The target is a porin family protein from Cytophagales, possibly a single domain of it.

Target sequence: MKVIMALLLLVSAYGVSQAQFYYKNSAGARVGYTTAATYKHFITEEQAMELMVSNRNNGLQFTHLYLFHRPIAIGFNDDFYFFYGVGGHIGFESFLDQKLAEQSFPLSNSPIREFDTEERSFFTMGVNTTIGMEYRLLKLPATIGIDIKPYLDFIGMRRTKMRFWDTALTLKYIF

Starting minibinder sequence: SHEAIRILEMLLRGAVELHAEVQVEYDAAKKKVEEDPSEDAEDELEDLEDMLKNLSLLQRPFRIMIAVIALDN

The predicted pose of the binder on its target:
């Protein structure tokens, strides 16, 4: 009896919370400058986390964003949201290691020893921001959105890269 | 909803207008580099070229989103 009553209370509270402006989970694809598989989970009615897995700059990046949502029109059925957020990413990039090619081996009297360049992975990390809009479809359990996700990327400990205009279209399934 | 489409159309129109304004600055910067090359002038031209490309790329997502919302209604 006690466990069943506790579950009913939890389900009831959960159901009321979900009758507001927001869904609980969505996953899908972001297509644009940084194309990614993306997942969003609402922690509260307006606060969510977003996870992205992307293939950028011949590498793989994992991004985590903390998002804040604001309904754009109160007179609507809560189907259009403005969001903004901050986060970071980690990952790696691959490019040719030209140092091996430039260090010809002096093991023979050959004037030049051709040495294959190797592709090497470099650890990357950085910070991300986002601003965007998301529309919840009426006929399907899905959202469509547009965003800009500026980022600052540290590649190894040697290069810094910044991109403001990381823009994309995102389609997600709600579950 | 009509309100979501209206807002997105207003933003798209703004993006189109901004692209046109940056295009004028790009054309001026390109002429400046041709007449008086410098590292600063070439850096400015590169920045404006990148901005034009991204403002152009931004427009299609808006059009697609508007179209999907219109079909959903």
């Amino acid at each position: 009896m006690k466990v069943i009553m506790a579950l009913l209370l939890l389900v009831s509270a959960y159901g009321v919370s979900q009758a507001q402006f927001y869904y609980k989970n969505s996953a899908g694809a972001r297509v644009g400058y940084t194309t990614a598989a993306t997942y969003k989970h609402f922690i509260t009615e307006e606060q969510a986390m977003e996870l992205m897995v992307s293939n950028r700059n011949n590498g793989l990046q994992f991004t985590h964003l903390y998002l804040f949502h604001r309904p754009i029109a109160i007179g609507f059925n809560d189907d259009f949201y403005f969001f903004y957020g901050v986060g970071g990413h980690i990952g790696f990039e691959s490019f040719l290691d030209q140092k091996l090619a430039e260090q010809s081996f002096p093991l023979s009297n050959s004037p030049i020893r051709e040495f294959d360049t190797e592709e090497r992975s470099f650890f990357t990390m950085g910070v991300n921001t986002t601003i965007g809009m998301e529309y919840r479809l009426l006929k399907l359990p899905a959202t469509i959105g547009i965003d800009i996700k500026p980022y600052l990327d540290f590649i190894g400990m040697r290069r810094t890269k910044m991109r403001f205009w990381d823009t994309a279209l995102t389609l997600k399934y709600i579950f | 909803s009509h309100e979501a489409i209206r807002i997105l159309e207003m933003l798209l129109r703004g993006a189109v207008e901004l692209h046109a304004e940056v295009q004028v600055e790009y054309d001026a910067a390109k002429k400046k580099v041709e007449e008086d090359p410098s590292e600063d002038a070439e850096d400015e031209l590169e920045d404006l070229e990148d901005m034009l490309k991204n403002l152009s790329l931004l427009q299609r997502p808006f059009r697609i989103m508007i179209a999907v919302i219109a079909l959903d209604n």

All structures here are computed, and each change in binding reflects how a structure prediction model scores that variant's interface, with nothing measured.

The first candidate, Glu3→Val, leaves the modelled interface about as good as before. In the binder's first helix, Glu3 has no lasting contact with the target, and valine only grazes target Ala73. That seems too little contact for a hydrophobic side chain to pay off, and the starting sequence remains the working design.

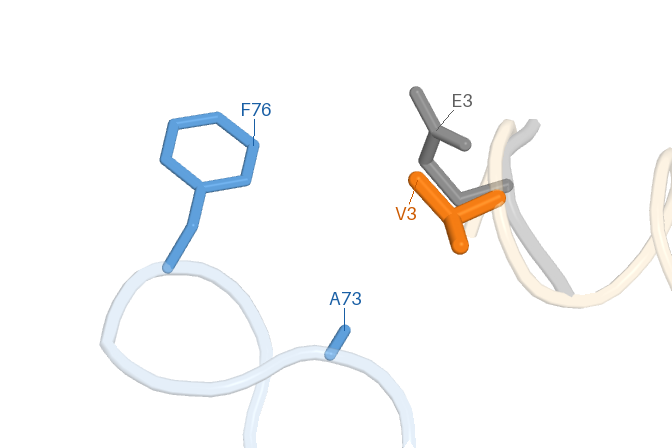
Glu3→Val is shown near target Ala73 and Phe76, with the old side chain in gray, the new one in orange and target residues in blue. Throughout, dashed lines are the polar contacts of just the one model drawn; the text goes by what most predictions agree on, which may be fewer bonds.

Glu3→Ile/Ala4→Leu is a far poorer predicted binder. Ala4, in the first helix, sits against target Phe80 and Tyr135, but with these substitutions the binder cannot be placed reliably, so there are no new contacts to read. Leucine may be too large for a spot where a methyl group fits against aromatic rings, although its effect cannot be separated from the isoleucine's. Both are dropped.

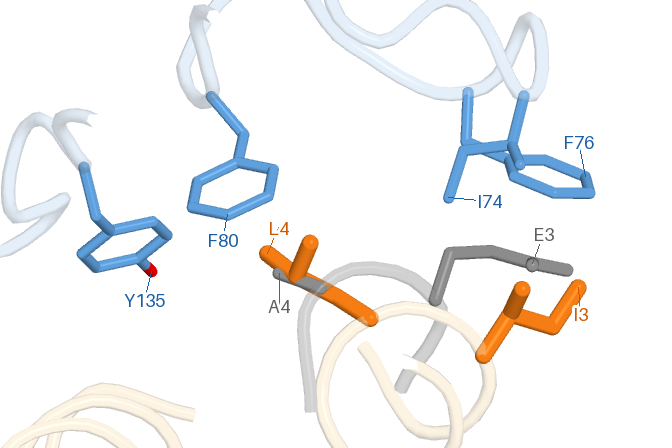
Glu3→Ile/Ala4→Leu is shown with target Ile74, Phe76, Phe80 and Tyr135.

With Leu11→Phe/Pro61→His, the modelled interface improves. Phe11, in the first helix, rests on target Met133 as the leucine did. In the second helix, His61 keeps the proline's contacts with target Ile146 and Leu169 and adds Ala168. Elsewhere, binder Ile7 picks up target Ile74 and binder Leu58 reaches target Ile146, while binder Asn54 loses its hydrogen bond to target Arg163 and binder Met65 leaves target Glu134.

The aromatic rings may cover these largely hydrophobic strands more fully, and removing a proline may relax the helix. Neither substitution is tested alone, so the credit belongs to the pair, and both enter the working design.

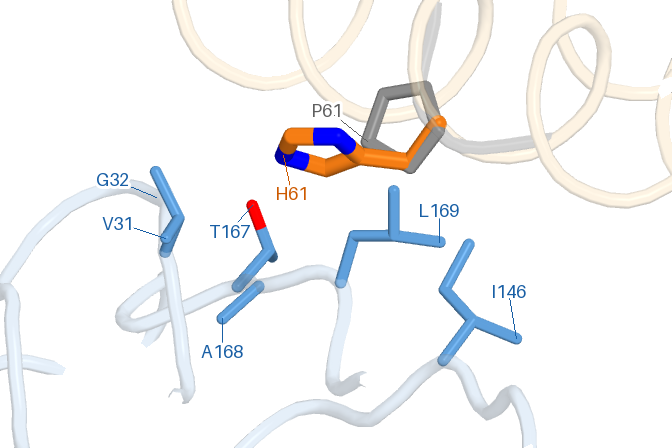
Pro61→His is shown among target residues including Ile146, Ala168 and Leu169.

Pro37→Gly is predicted to be tolerated, with no real gain. The position lies in the loop between the binder's helices, where neither residue engages the target. The extra flexibility of glycine appears to matter little there, and proline stays.

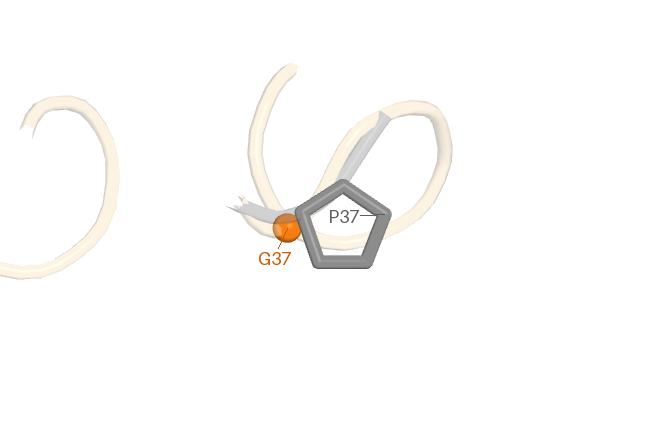
Pro37→Gly is shown with the old binder laid onto the new pose and no target residue near enough to draw.

The calculation disfavors Asp72→Lys. At the end of the binder's second helix, the aspartate lies against the target loop of Leu137, Leu138 and Lys139 and hydrogen-bonds to the backbone of Leu138 and Lys139. Lysine gives this up and leans on target Leu140. A carboxylate can accept hydrogen bonds from backbone amides and a lysine side chain cannot, which probably explains the loss. New hydrogen bonds from binder Ser1 to target Asp78 and from binder Asn73 to target Tyr135 do not compensate, so Asp72 is kept.

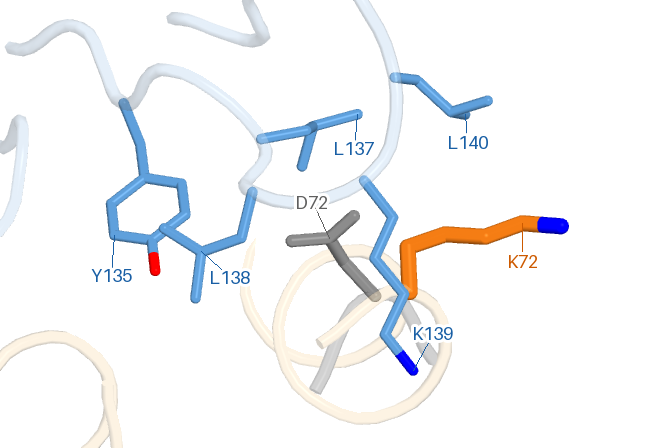
Asp72→Lys is shown beside target Tyr135 and the loop from Leu137 to Leu140.

Ala4→Glu/Ile69→Leu is inferior by the score. In the working design, Ala4 touches target Phe80 and Tyr135, and Ile69 meets the same tyrosine from the second helix. The candidate docks differently: Glu4 lies against target Leu137, Leu138 and Lys139 and hydrogen-bonds to that loop's backbone, while Leu69 only brushes Lys139. Perhaps a charge is unwelcome against the aromatic rings and finds polar partners by shifting the binder, though the reshaped side chain at 69 could contribute. Neither substitution is retained.

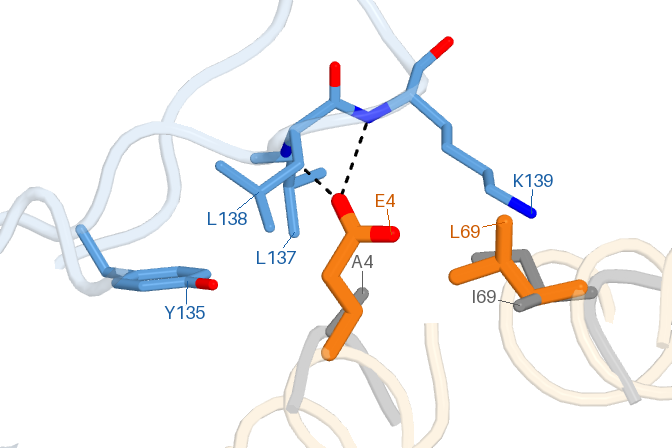
Ala4→Glu/Ile69→Leu is shown with target Tyr135, Leu137, Leu138 and Lys139, the old binder laid onto the new pose.

Asn54→Gln makes a far better predicted binder. The asparagine, in the second helix, touches only target Trp165. Glutamine keeps that contact, reaches target Tyr33 and forms a hydrogen bond with target Thr167, while binder Ile7 lets go of target Ile74. The amide chemistry is unchanged, so the likely advantage is reach: an extra methylene brings the amide to a polar partner and lays more side chain against the aromatic rings. Gln54 joins Phe11 and His61 in the working design.

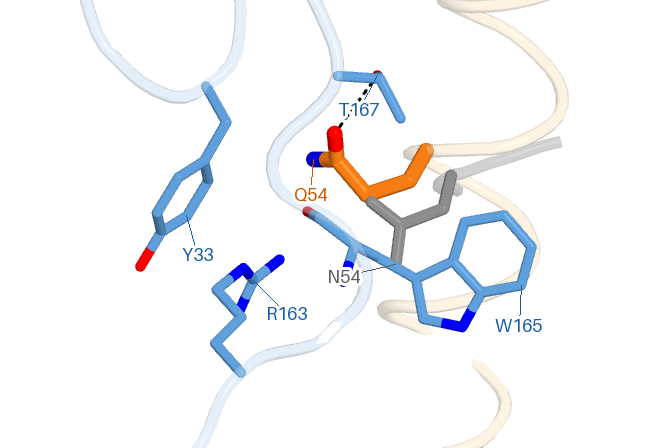
Asn54→Gln is shown with target Tyr33, Arg163, Trp165 and Thr167.

The calculation is indifferent to Glu9→Arg/Asp40→Glu. These positions, in the first and second helix respectively, form no stable contact with the target before or after. The backbone hydrogen bond between binder Ser1 and target Tyr135 disappears at no evident cost, and the working design is unchanged.

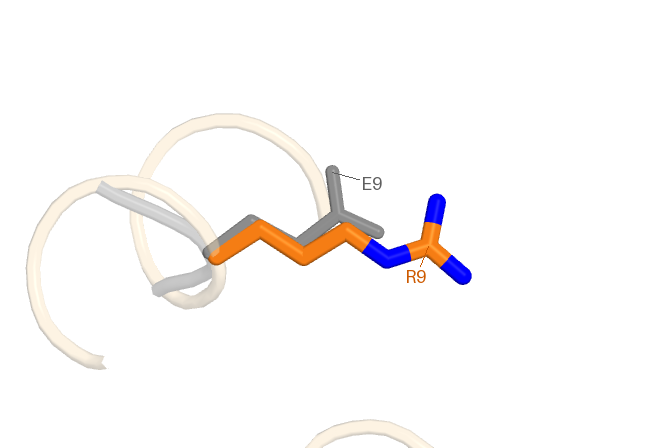
Glu9→Arg is shown with no target residue within drawing distance.

With Ser1→Tyr, the modelled interface deteriorates sharply. Serine, at the binder's N-terminus, makes the backbone hydrogen bond to target Tyr135, whereas tyrosine finds no settled partner. Binder Ala4 also loses target Tyr135, which now contacts binder Met65 and Asp72. Farther off, binder Gln54 loses target Tyr33 and binder Leu58 loses target Thr167.

The previous candidate sheds the same hydrogen bond harmlessly, so that loss alone is an unlikely cause. More plausibly, the bulky ring disturbs how the helices sit on the target. Ser1 stays.

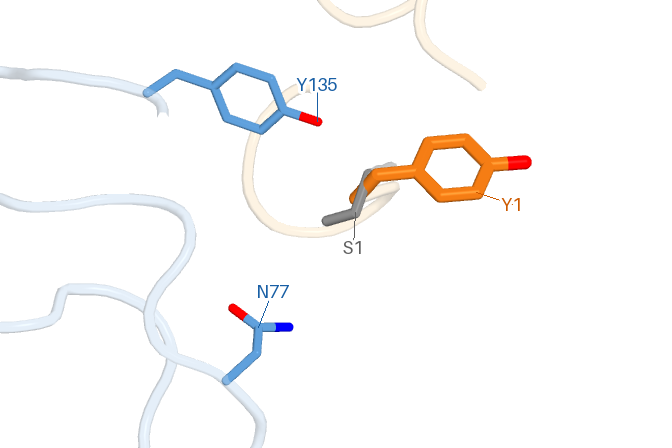
Ser1→Tyr is shown near target Asn77 and Tyr135.

Glu17→Ala/Leu71→Ala is about level with the working design by the score. Position 17, in the first helix, stays out of the interface, and position 71, in the second, merely skims target Lys139 as either residue. Trimming them presumably removes little useful surface. Binder Ser1 again loses its hydrogen bond, and the pair is not adopted.

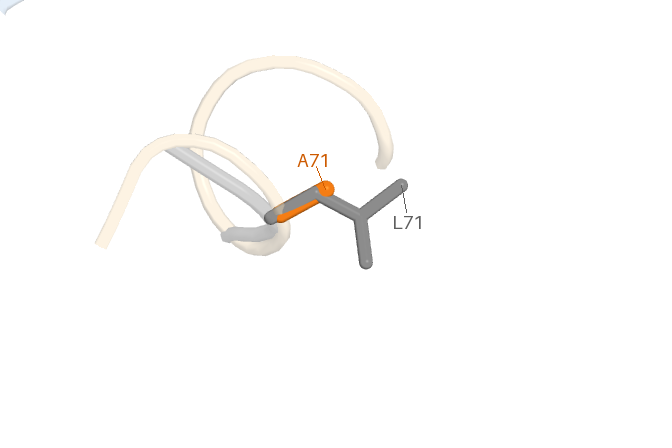
Leu71→Ala is shown with no target residue close enough to include.

Glu42→Leu is neutral in the calculation. Neither side chain holds a target contact from this early part of the second helix, so the leucine apparently has nothing to bury itself against. Glutamate remains.

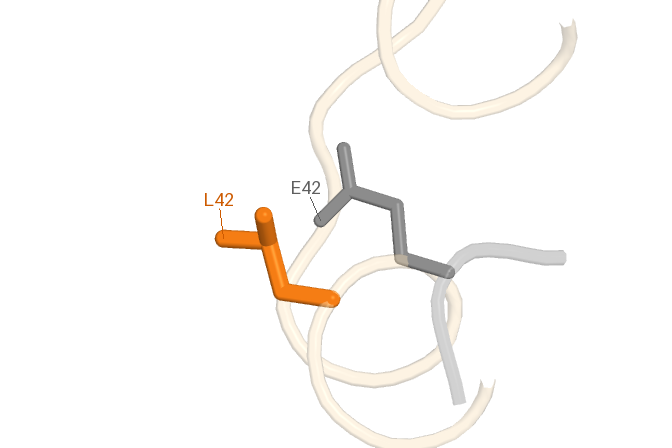
Glu42→Leu is shown without target residues, none being near enough to draw.

Predicted binding hardly moves with Ala20→Lys. This first-helix position is outside the interface with either residue, which probably lets it absorb the added length and charge. The working design keeps alanine.

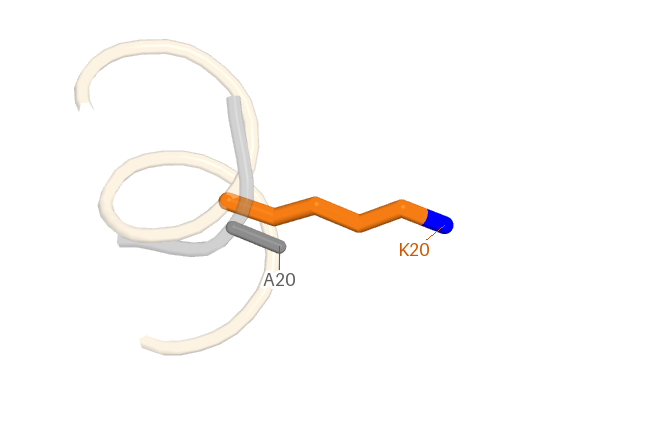
Ala20→Lys is shown with the target out of drawing range.

Ile7→Tyr/Asp50→Glu is predicted to be damaging. Ile7, in the first helix, nestles against target Ile72 and Phe80, and tyrosine retains only Ile72. In the second helix, Glu50 preserves the aspartate's salt bridge to target Arg163 and adds packing against it. The lost Phe80 contact makes the larger, more polar tyrosine the likelier culprit, but the substitutions are not tested separately, and both are set aside.

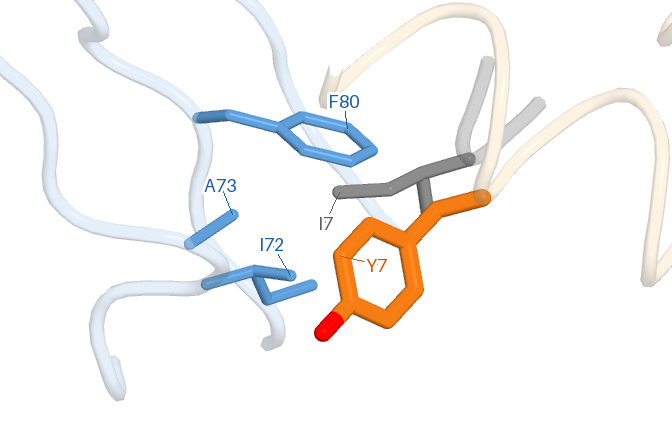
Ile7→Tyr is shown with target Ile72, Ala73 and Phe80.

Met10→Glu/Ala20→Lys gives a comparable predicted binder. Neither first-helix position has a persistent target contact before or after, in keeping with the result for Lys20 alone. Binder Val68 slips off target Leu137 without apparent penalty, and the pair is not carried forward.

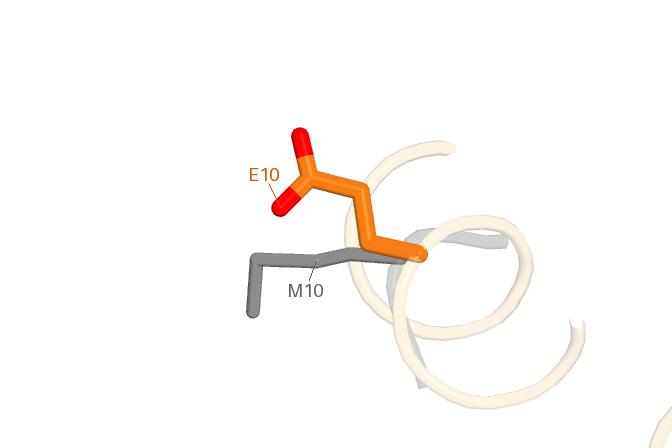
Met10→Glu is shown with no target residue near enough to appear.

Asn73→Asp leaves the score essentially unchanged. The binder's C-terminal residue only grazes target Leu138 and Lys139 in either form, and the new carboxylate makes no salt bridge with the lysine. The hydrogen bond from binder Ser1 drops out here too, and Asn73 is retained.

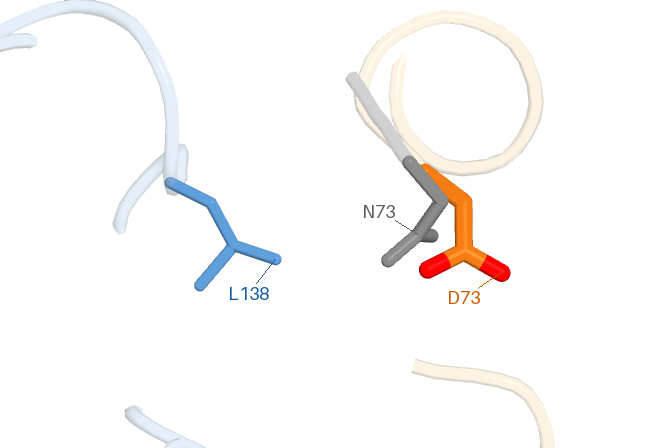
Asn73→Asp is shown beside target Leu138.

The best design overall carries Leu11→Phe/Asn54→Gln/Pro61→His. It is a far better predicted binder than the start, and its interface is modelled with confidence.

Final sequence: SHEAIRILEMFLRGAVELHAEVQVEYDAAKKKVEEDPSEDAEDELEDLEDMLKQLSLLQRHFRIMIAVIALDN

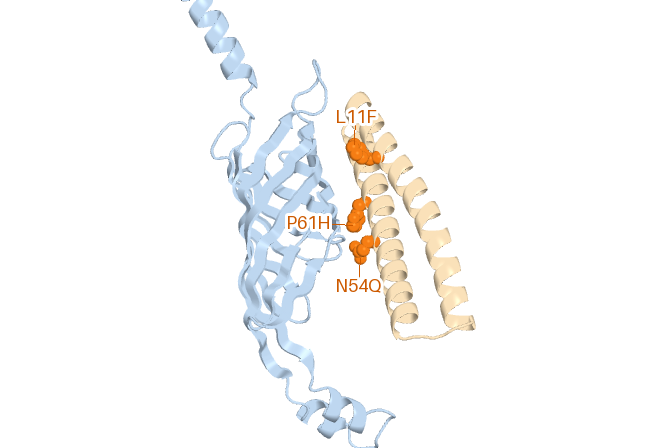
The whole final complex is shown with the target in pale blue, the binder in pale orange and the side chains of Leu11→Phe/Asn54→Gln/Pro61→His as orange spheres.

The predictions favor a binder that lays a hydrophobic face across the target's strands and secures it with well-placed polar groups. From the first helix, small Ala4, aliphatic Ile7 and Leu8, and aromatic Phe11 cover target Ile72, Phe80, Met133 and Tyr135. From the second, Leu58, Phe62, Ile64, Met65, Val68 and Ile69 cover the surface around target Tyr135, Ile144, Ile146 and Leu169, while binder Met51 and Leu55 meet target Trp165. Most of these preferences are read from contacts alone, but Phe11 and His61 are favored as a pair, with the histidine over target Ile146, Ala168 and Leu169.

Among polar positions, the clearest predicted preference is for glutamine at 54, long enough to reach target Tyr33 and Thr167. The models also favor aspartate over lysine at 72, against the backbone of target Leu138 and Lys139, and place an acidic residue at 50 opposite target Arg163. They argue against a bulky ring at binder position 1 and, on the weaker evidence of paired substitutions, against a large or charged residue at 4 or tyrosine at 7. Substitutions away from this face are predicted to be tolerated but to add nothing.